Researcher: The target is an archaeal UPF0033 domain-containing protein: MIEERKISRTLDLLGFFCPIPIHETRGAISSLEEGGILEVICDDPETLRDIPLLCKRMGIELLEISENSGEYVFFIRNTSDNRLKGAGEDE

The starting antibody Fv, numbered sequentially along each chain, is: VH: EVQLVQSGGGLVQPGRSLRLSCTASGFTFSSYALSWVRQAPGKGLEWVGFIDNKKRGYTTEYAASVKGRFTISRDDSKSIAYLQMNSLKTEDTAVYYCTRLEEFRYYWGQGTLVTVSS VL: DVVMTQSPLSLPVTPGEPASISCRSSQSVINILGEDLLDWYLQKPGQSPQLLIYLASDLDSGVPDRFSGSGSGTDFTLKISRVEAEDVGVYYCMQSLSYKHMTFGPGTKVDIK

Structure prediction before any mutation:
Amino acid sequence: MIEERKISRTLDLLGFFCPIPIHETRGAISSLEEGGILEVICDDPETLRDIPLLCKRMGIELLEISENSGEYVFFIRNTSDNRLKGAGEDE
Amino acid sequence: EVQLVQSGGGLVQPGRSLRLSCTASGFTFSSYALSWVRQAPGKGLEWVGFIDNKKRGYTTEYAASVKGRFTISRDDSKSIAYLQMNSLKTEDTAVYYCTRLEEFRYYWGQGTLVTVSS
Amino acid sequence: DVVMTQSPLSLPVTPGEPASISCRSSQSVINILGEDLLDWYLQKPGQSPQLLIYLASDLDSGVPDRFSGSGSGTDFTLKISRVEAEDVGVYYCMQSLSYKHMTFGPGTKVDIK
């Protein structure tokens, strides 16, 4: 991560496994202000697939995944993905 | 940019040993698990086994057909995964692939042919 | 262990006509998010497998829209609306509900008759 971001909330999920990281991340997104950025820190390898799927399903932006020594940091902005927004009119 | 370059294949006699290598680049190797998949000539794809990353304790799992004969290991400092194949049988003749999951897709090595024949 | 089956195992086709391949799993491949972790691969002669469809129905980048995937849970279908000569090869379904494991169907060989 080479740029500084204004992080609205950090969620430390090290040591937790499926389904806990997804449940906690979904809950944290629901409390985030519009345009806010959530930082999620995981070490469950399933999250490398599950967090991007959660973002796709919720229609929100996954800005970056940073990986270091089996720890993964996800940066999620609470702003709807325009492509998914068009498909999900009932959101 | 993600690459898995394989080496170490060849022709060996039954009962002998062979080690395959899978050299990774373009990603943080130490953060990812790797799998081995094989394909016998004219046959389908068969999962062989898996090795997890360091934070997950380098744990391994194997298909029943190879358990006790094959060992998966890795050297994170060199970005290499290994498949050690002992007590080879003619049934082990196959193209061997190393693979890595990224989001919704697997990256595959180019494949390495192993022929077990007298 | 998840068992994957496909039908037919051999599918001779005439170019320009549709093709349909069925895949079944012995267990549901739906994850905790309700997504089907079912992929379709094409292995062309002499090549490594290439991804066509992920999440049962999503086309990989660059895959022609004549390919489509459908189904959920344990029963899945790959369709080719108009088969072209370049579509020859073996089609595999694969489940990967766990990042540790991959289970392939036996393959369906599509060939020009």

Modeller: All structures and binding effects here are computational predictions, not experimental measurements.

Researcher: The first candidate is light-chain S98D, in CDR-L3, where serine grazes target E46 and R49. How does it fare?

Modeller: It scores below the starting design, and its placement is uncertain. Repulsion from E46 may outweigh any attraction to R49.

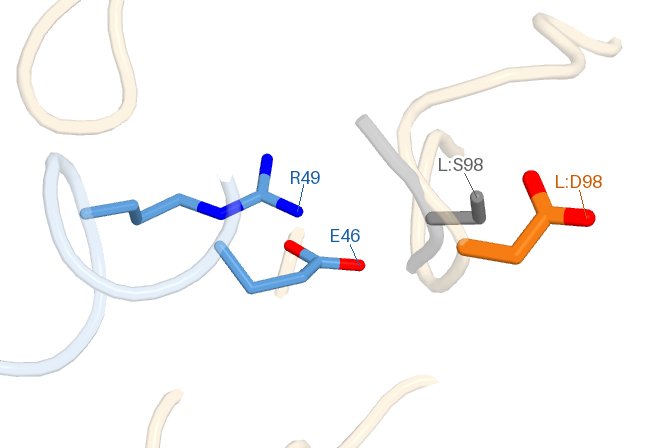
Light-chain S98D is overlaid on the earlier pose near E46 and R49, with the old side chain gray, the new orange and target residues blue. Throughout, dashed lines are the polar contacts of just the one model drawn; the text goes by what most predictions agree on, which may be fewer bonds.

Researcher: What about light-chain S96D? That serine hydrogen-bonds to target R49 through both backbone and side chain.

Modeller: This also scores below the start, with no reliable pose. Aspartate could pair with arginine in principle, but may fit this spot less well than a small, neutral hydroxyl.

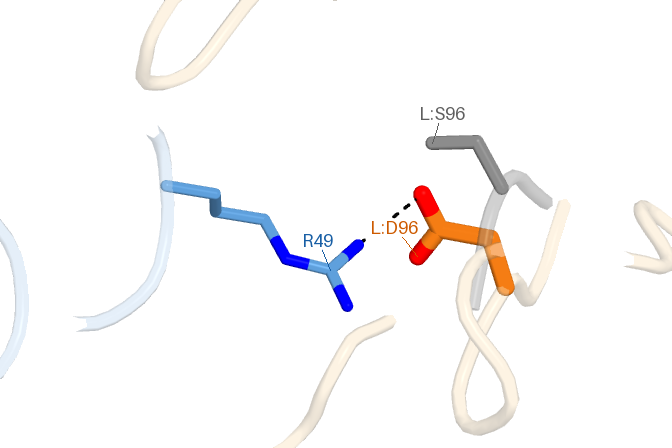
Light-chain S96D is shown with target R49.

Researcher: Next come heavy-chain F104L and light-chain G34Y and Y99N together. F104 rests on target P52 and L53, G34 brushes R57, and Y99 lies against P45 and E46, with a backbone hydrogen bond to E46.

Modeller: The combination scores below the start and cannot be placed confidently. Losing aromatic surface or glycine's flexibility could hurt, but no single substitution can be blamed.

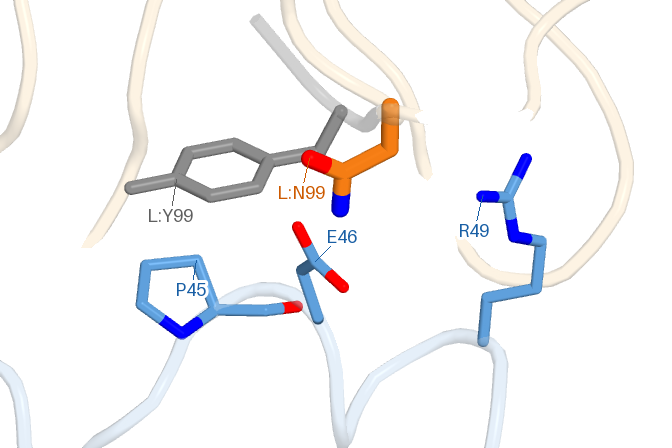
Light-chain Y99N is shown with target P45, E46 and R49.

Researcher: And light-chain L97W, where leucine's backbone hydrogen-bonds to target R49?

Modeller: It falls below the start, leaving the binding arrangement unclear. A backbone bond gains nothing directly from a larger side chain, and tryptophan may crowd the loop.

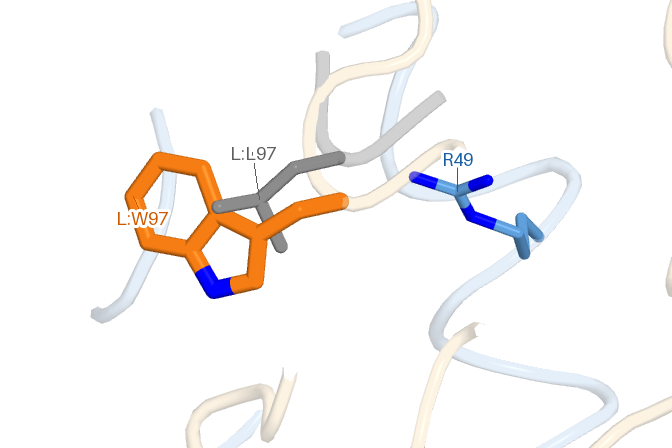
Light-chain L97W is shown with target R49.

Researcher: Heavy-chain T28, in CDR-H1, only skims target E67. What does T28D do?

Modeller: It scores above the start and becomes the working design. Aspartate sits against E67 and hydrogen-bonds to the backbone of target S69. That bond plausibly outweighs the nearby like charge.

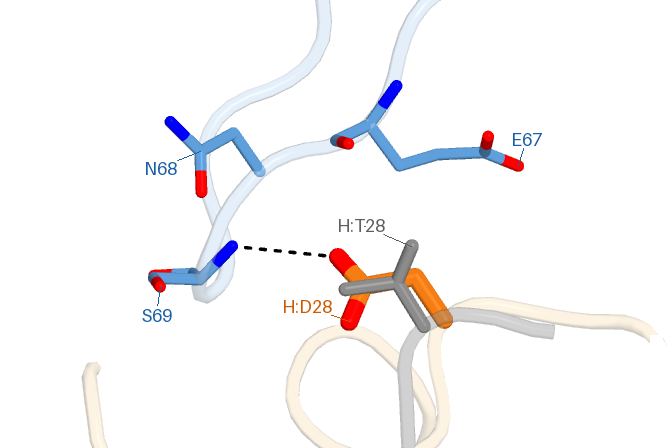
Heavy-chain T28D is shown with target E67, N68 and S69.

Researcher: How about light-chain L55Q, in CDR-L2, where leucine lies against target L53 and K56?

Modeller: That scores below the working design. Glutamine keeps L53 but loses K56, while light-chain I32 and E35 lose contact with target C18 and L53, respectively. This helical surface seems to prefer a nonpolar partner.

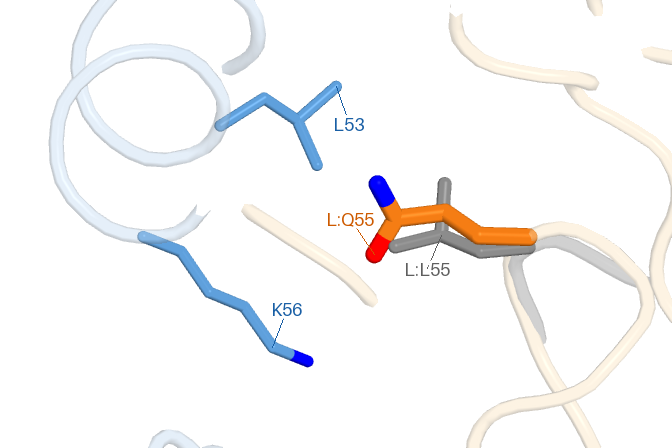
Light-chain L55Q is shown with target L53 and K56.

Researcher: Heavy-chain R56, in CDR-H2, leans on target F17 and P45. What happens with R56Q?

Modeller: The candidate scores above the working design, so Q56 stays. Glutamine preserves that packing and adds a hydrogen bond to the backbone of target D43. A neutral amide probably suits this partly nonpolar patch better than an unpaired charge.

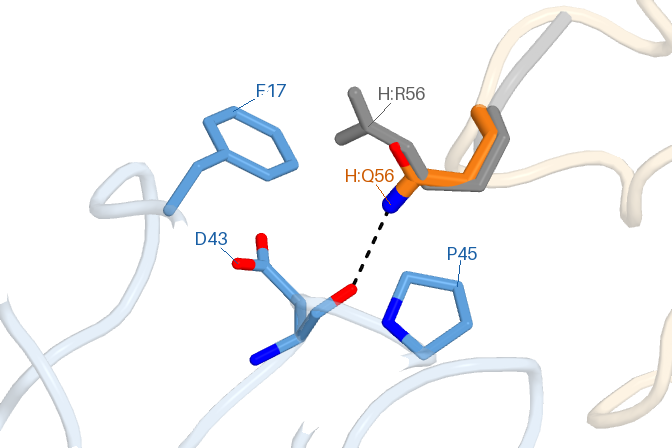
Heavy-chain R56Q is shown with target F17, D43 and P45.

Researcher: Consider heavy-chain S31E. Serine hydrogen-bonds to the backbone of target S69 and G70, and its own backbone bonds to Y72.

Modeller: It lands far below the working design, without a dependable pose. Glutamate likely overfills this turn, cannot donate serine's side-chain hydrogen bond, and brings negative charge near target E67 and E71.

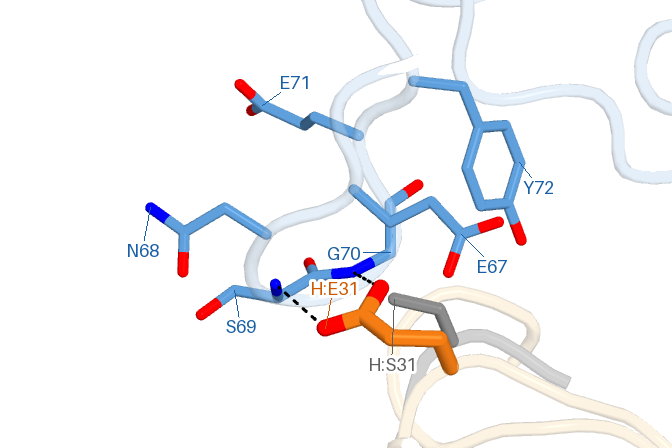
Heavy-chain S31E is shown with target E67 through Y72.

Researcher: And heavy-chain S31W, replacing that same hydrogen-bonding serine?

Modeller: Tryptophan also scores far below. It lies along target I65, S66 and E67, hydrogen-bonds to E67 and keeps the Y72 bond. However, serine's bonds to the turn vanish, as do heavy-chain D28's bond to S69 and heavy-chain K55's salt bridge to D43. Both replacements suggest that a small hydrogen-bond donor fits best.

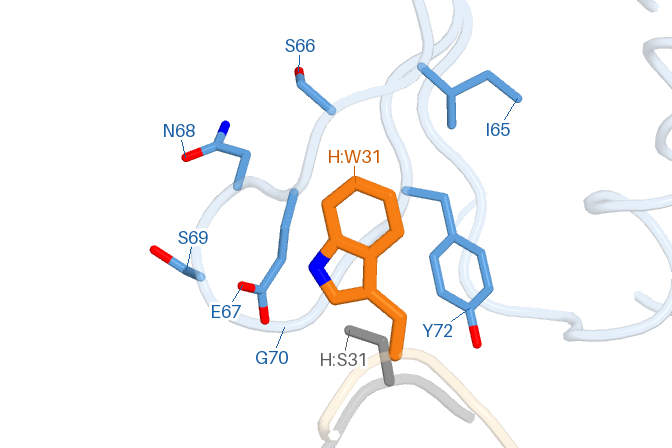
Heavy-chain S31W is shown with target I65 through G70 and Y72.

Researcher: Heavy-chain L101, in CDR-H3, rests against target R49. What about L101K?

Modeller: Its score is far below the working design's, and its position on the target is unresolved. A positive charge beside arginine is a likely cause.

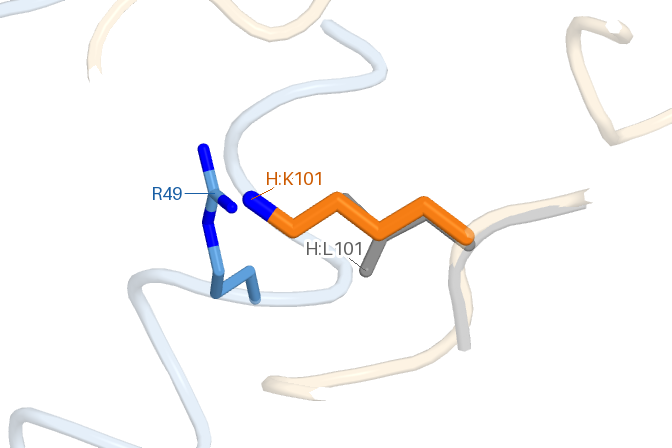
Heavy-chain L101K is overlaid on the earlier pose beside target R49.

Researcher: Light-chain L33, in CDR-L1, nestles among target I22, D50, L53 and L54, its backbone bonding to R57. How does L33Y do?

Modeller: Below the working design. Tyrosine contacts I22, D50 and R57 and keeps the backbone bond, but loses both leucines. Elsewhere, heavy-chain D28 and S31 gain bonds to target N68's backbone, and light-chain L55 gains packing on K56. These apparently cannot replace leucine's fit between the helices.

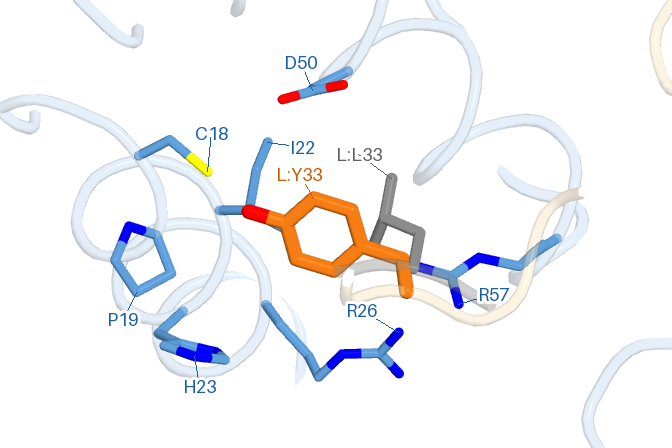
Light-chain L33Y is shown with target residues including I22, D50 and R57.

Researcher: Heavy-chain E102 has no consistent target contact. What does E102F change?

Modeller: It scores above the working design and is carried forward. Phenylalanine reaches target I65, and heavy-chain E103 now touches it too. Covering this nonpolar strand residue, and removing an acid near target E67, may both help.

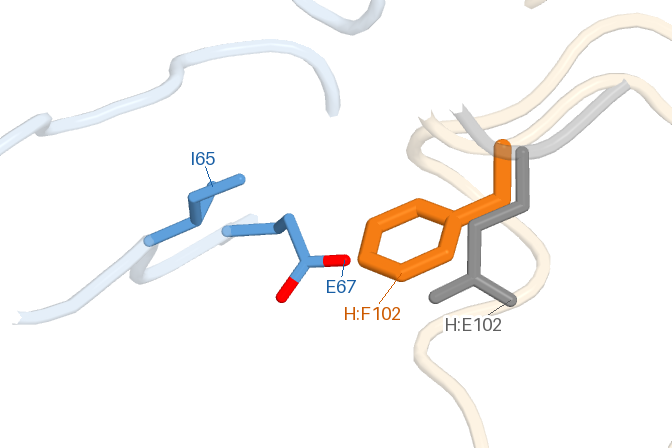
Heavy-chain E102F is shown with target I65 and E67.

Researcher: Light-chain E35 touches target L53 and forms a salt bridge with R57. What about E35S?

Modeller: It scores about level, so the working design is unchanged. Serine still touches L53 and hydrogen-bonds to R57, suggesting that the charge is dispensable.

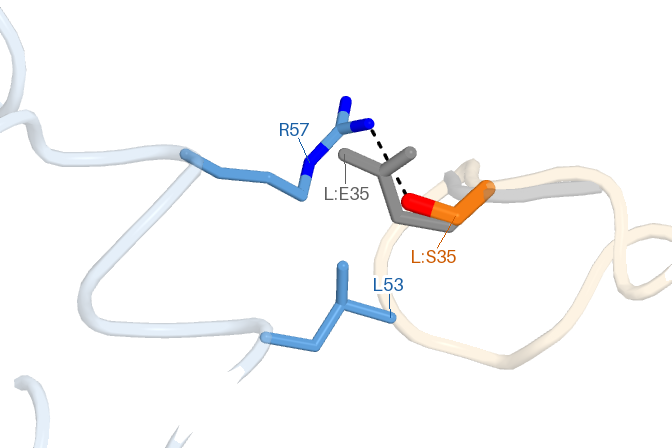
Light-chain E35S is shown with target L53 and R57.

Researcher: And heavy-chain K55R? Lysine contacts target D43, G70 and E71, forming salt bridges with the acids.

Modeller: The two score much the same, and lysine stays. Arginine reproduces those contacts, so either positive side chain seems adequate.

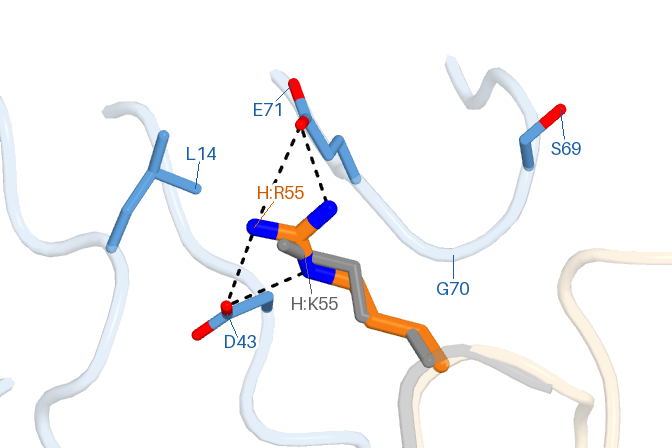
Heavy-chain K55R is shown with target residues including D43, G70 and E71.

Researcher: Now take heavy-chain Y32H and E103M with light-chain E35S. Y32 contacts target L48 and E67, hydrogen-bonding to the latter; E103 touches P52 and I65; E35 meets L53 and pairs with R57.

Modeller: Together they score above the working design, and all three are kept. H32 retains the E67 bond without touching L48, M103 covers P52 and I65, and S35 again contacts L53 and hydrogen-bonds to R57. Target R49 now meets heavy-chain F104 in place of L101, and heavy-chain D28 sits close to E67's like charge. Methionine plausibly suits its nonpolar neighbours better than glutamate. E35S alone made little difference, but neither heavy-chain substitution is isolated, so the credit stays with the group.

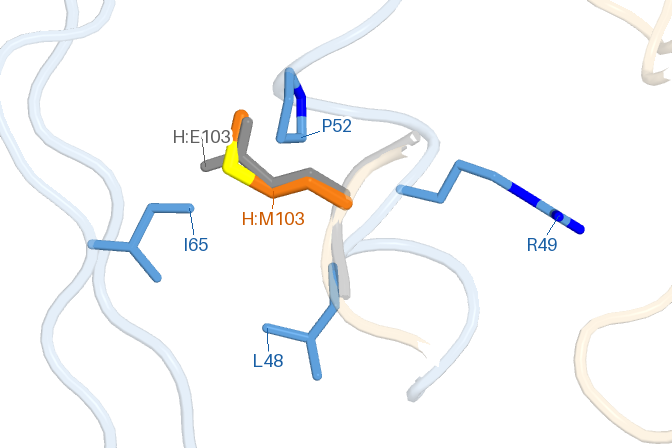
Heavy-chain E103M is shown with target L48, R49, P52 and I65.

Researcher: What of heavy-chain L101Q with light-chain N31H and L37M? L101 now just grazes target R49, N31 brushes D50 and L53, and L37 rests on R49.

Modeller: This candidate roughly ties the working design and is not adopted. Q101 and M37 contact R49 much as before, while H31 hydrogen-bonds to D50 and lies against L53. Heavy-chain residues 102 to 104 also reach the target's tail, A87 to E89. But light-chain I32 loses target C18, L33 loses D50, and S96 loses its side-chain bond to R49. Gains and losses may cancel.

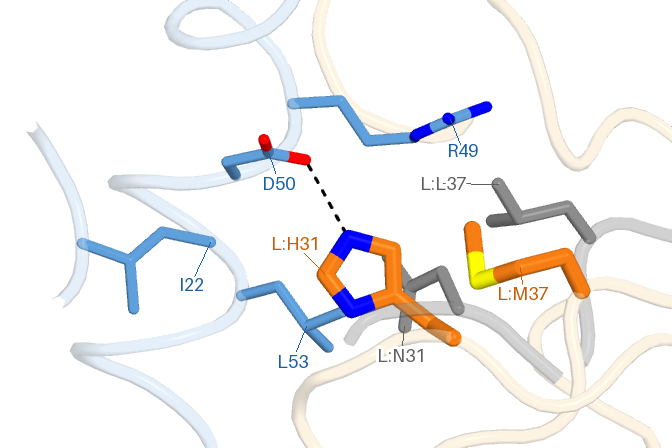
Light-chain N31H and L37M are shown with target I22, R49, D50 and L53.

Researcher: How does heavy-chain K55R fare in this updated background, where lysine still contacts target D43, G70 and E71?

Modeller: Again it scores about even, and lysine remains. Arginine makes the same packing and salt bridges, consistent with charge mattering more than shape.

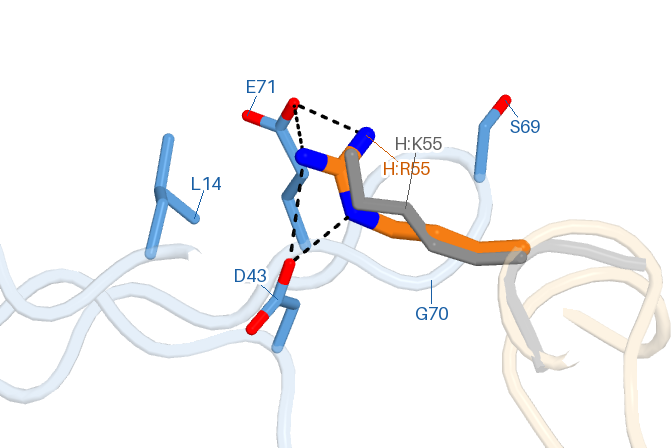
Heavy-chain K55R is shown in the updated design with target residues including D43, G70 and E71.

Researcher: Which design is best overall?

Modeller: The one with heavy-chain T28D, Y32H, R56Q, E102F and E103M and light-chain E35S. It scores far above the start, with a confidently predicted interface: VH: EVQLVQSGGGLVQPGRSLRLSCTASGFDFSSHALSWVRQAPGKGLEWVGFIDNKKQGYTTEYAASVKGRFTISRDDSKSIAYLQMNSLKTEDTAVYYCTRLFMFRYYWGQGTLVTVSS VL: DVVMTQSPLSLPVTPGEPASISCRSSQSVINILGSDLLDWYLQKPGQSPQLLIYLASDLDSGVPDRFSGSGSGTDFTLKISRVEAEDVGVYYCMQSLSYKHMTFGPGTKVDIK

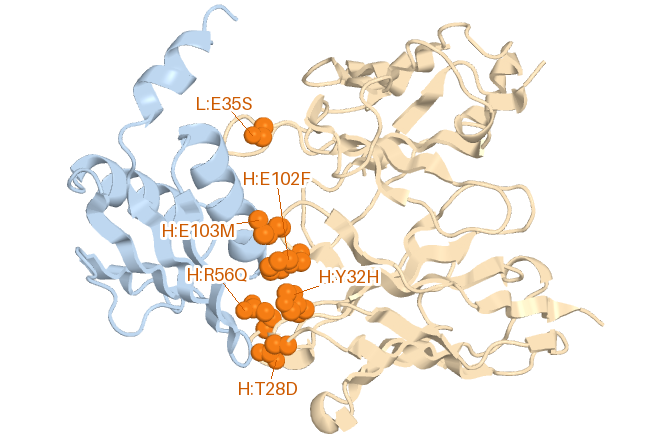
The whole final complex shows the target in pale blue, the binder in pale orange and side chains differing from the start as orange spheres.

Researcher: What does this target want from a binder?

Modeller: Around the target's E67 to Y72 turn, the predictions favor compact hydrogen-bonding residues: heavy-chain D28, H32, N53 and especially S31. They retain lysine or arginine at heavy-chain 55 for target D43 and E71, and prefer neutral Q56 beside F17 and P45.

On nonpolar surfaces, they favor heavy-chain F102, M103 and F104 across target I65, P52 and L53, with light-chain leucines at 33 and 55 against the helices. Light-chain S96 and the L97 backbone hold target R49, while Y99 covers P45 and E46. Light-chain 35 can engage R57 with either serine or glutamate.

The predictions discourage large residues at heavy-chain 31, lysine at heavy-chain 101, aspartate at light-chain 96 or 98, bulky aromatics at light-chain 33 or 97, and glutamine at light-chain 55.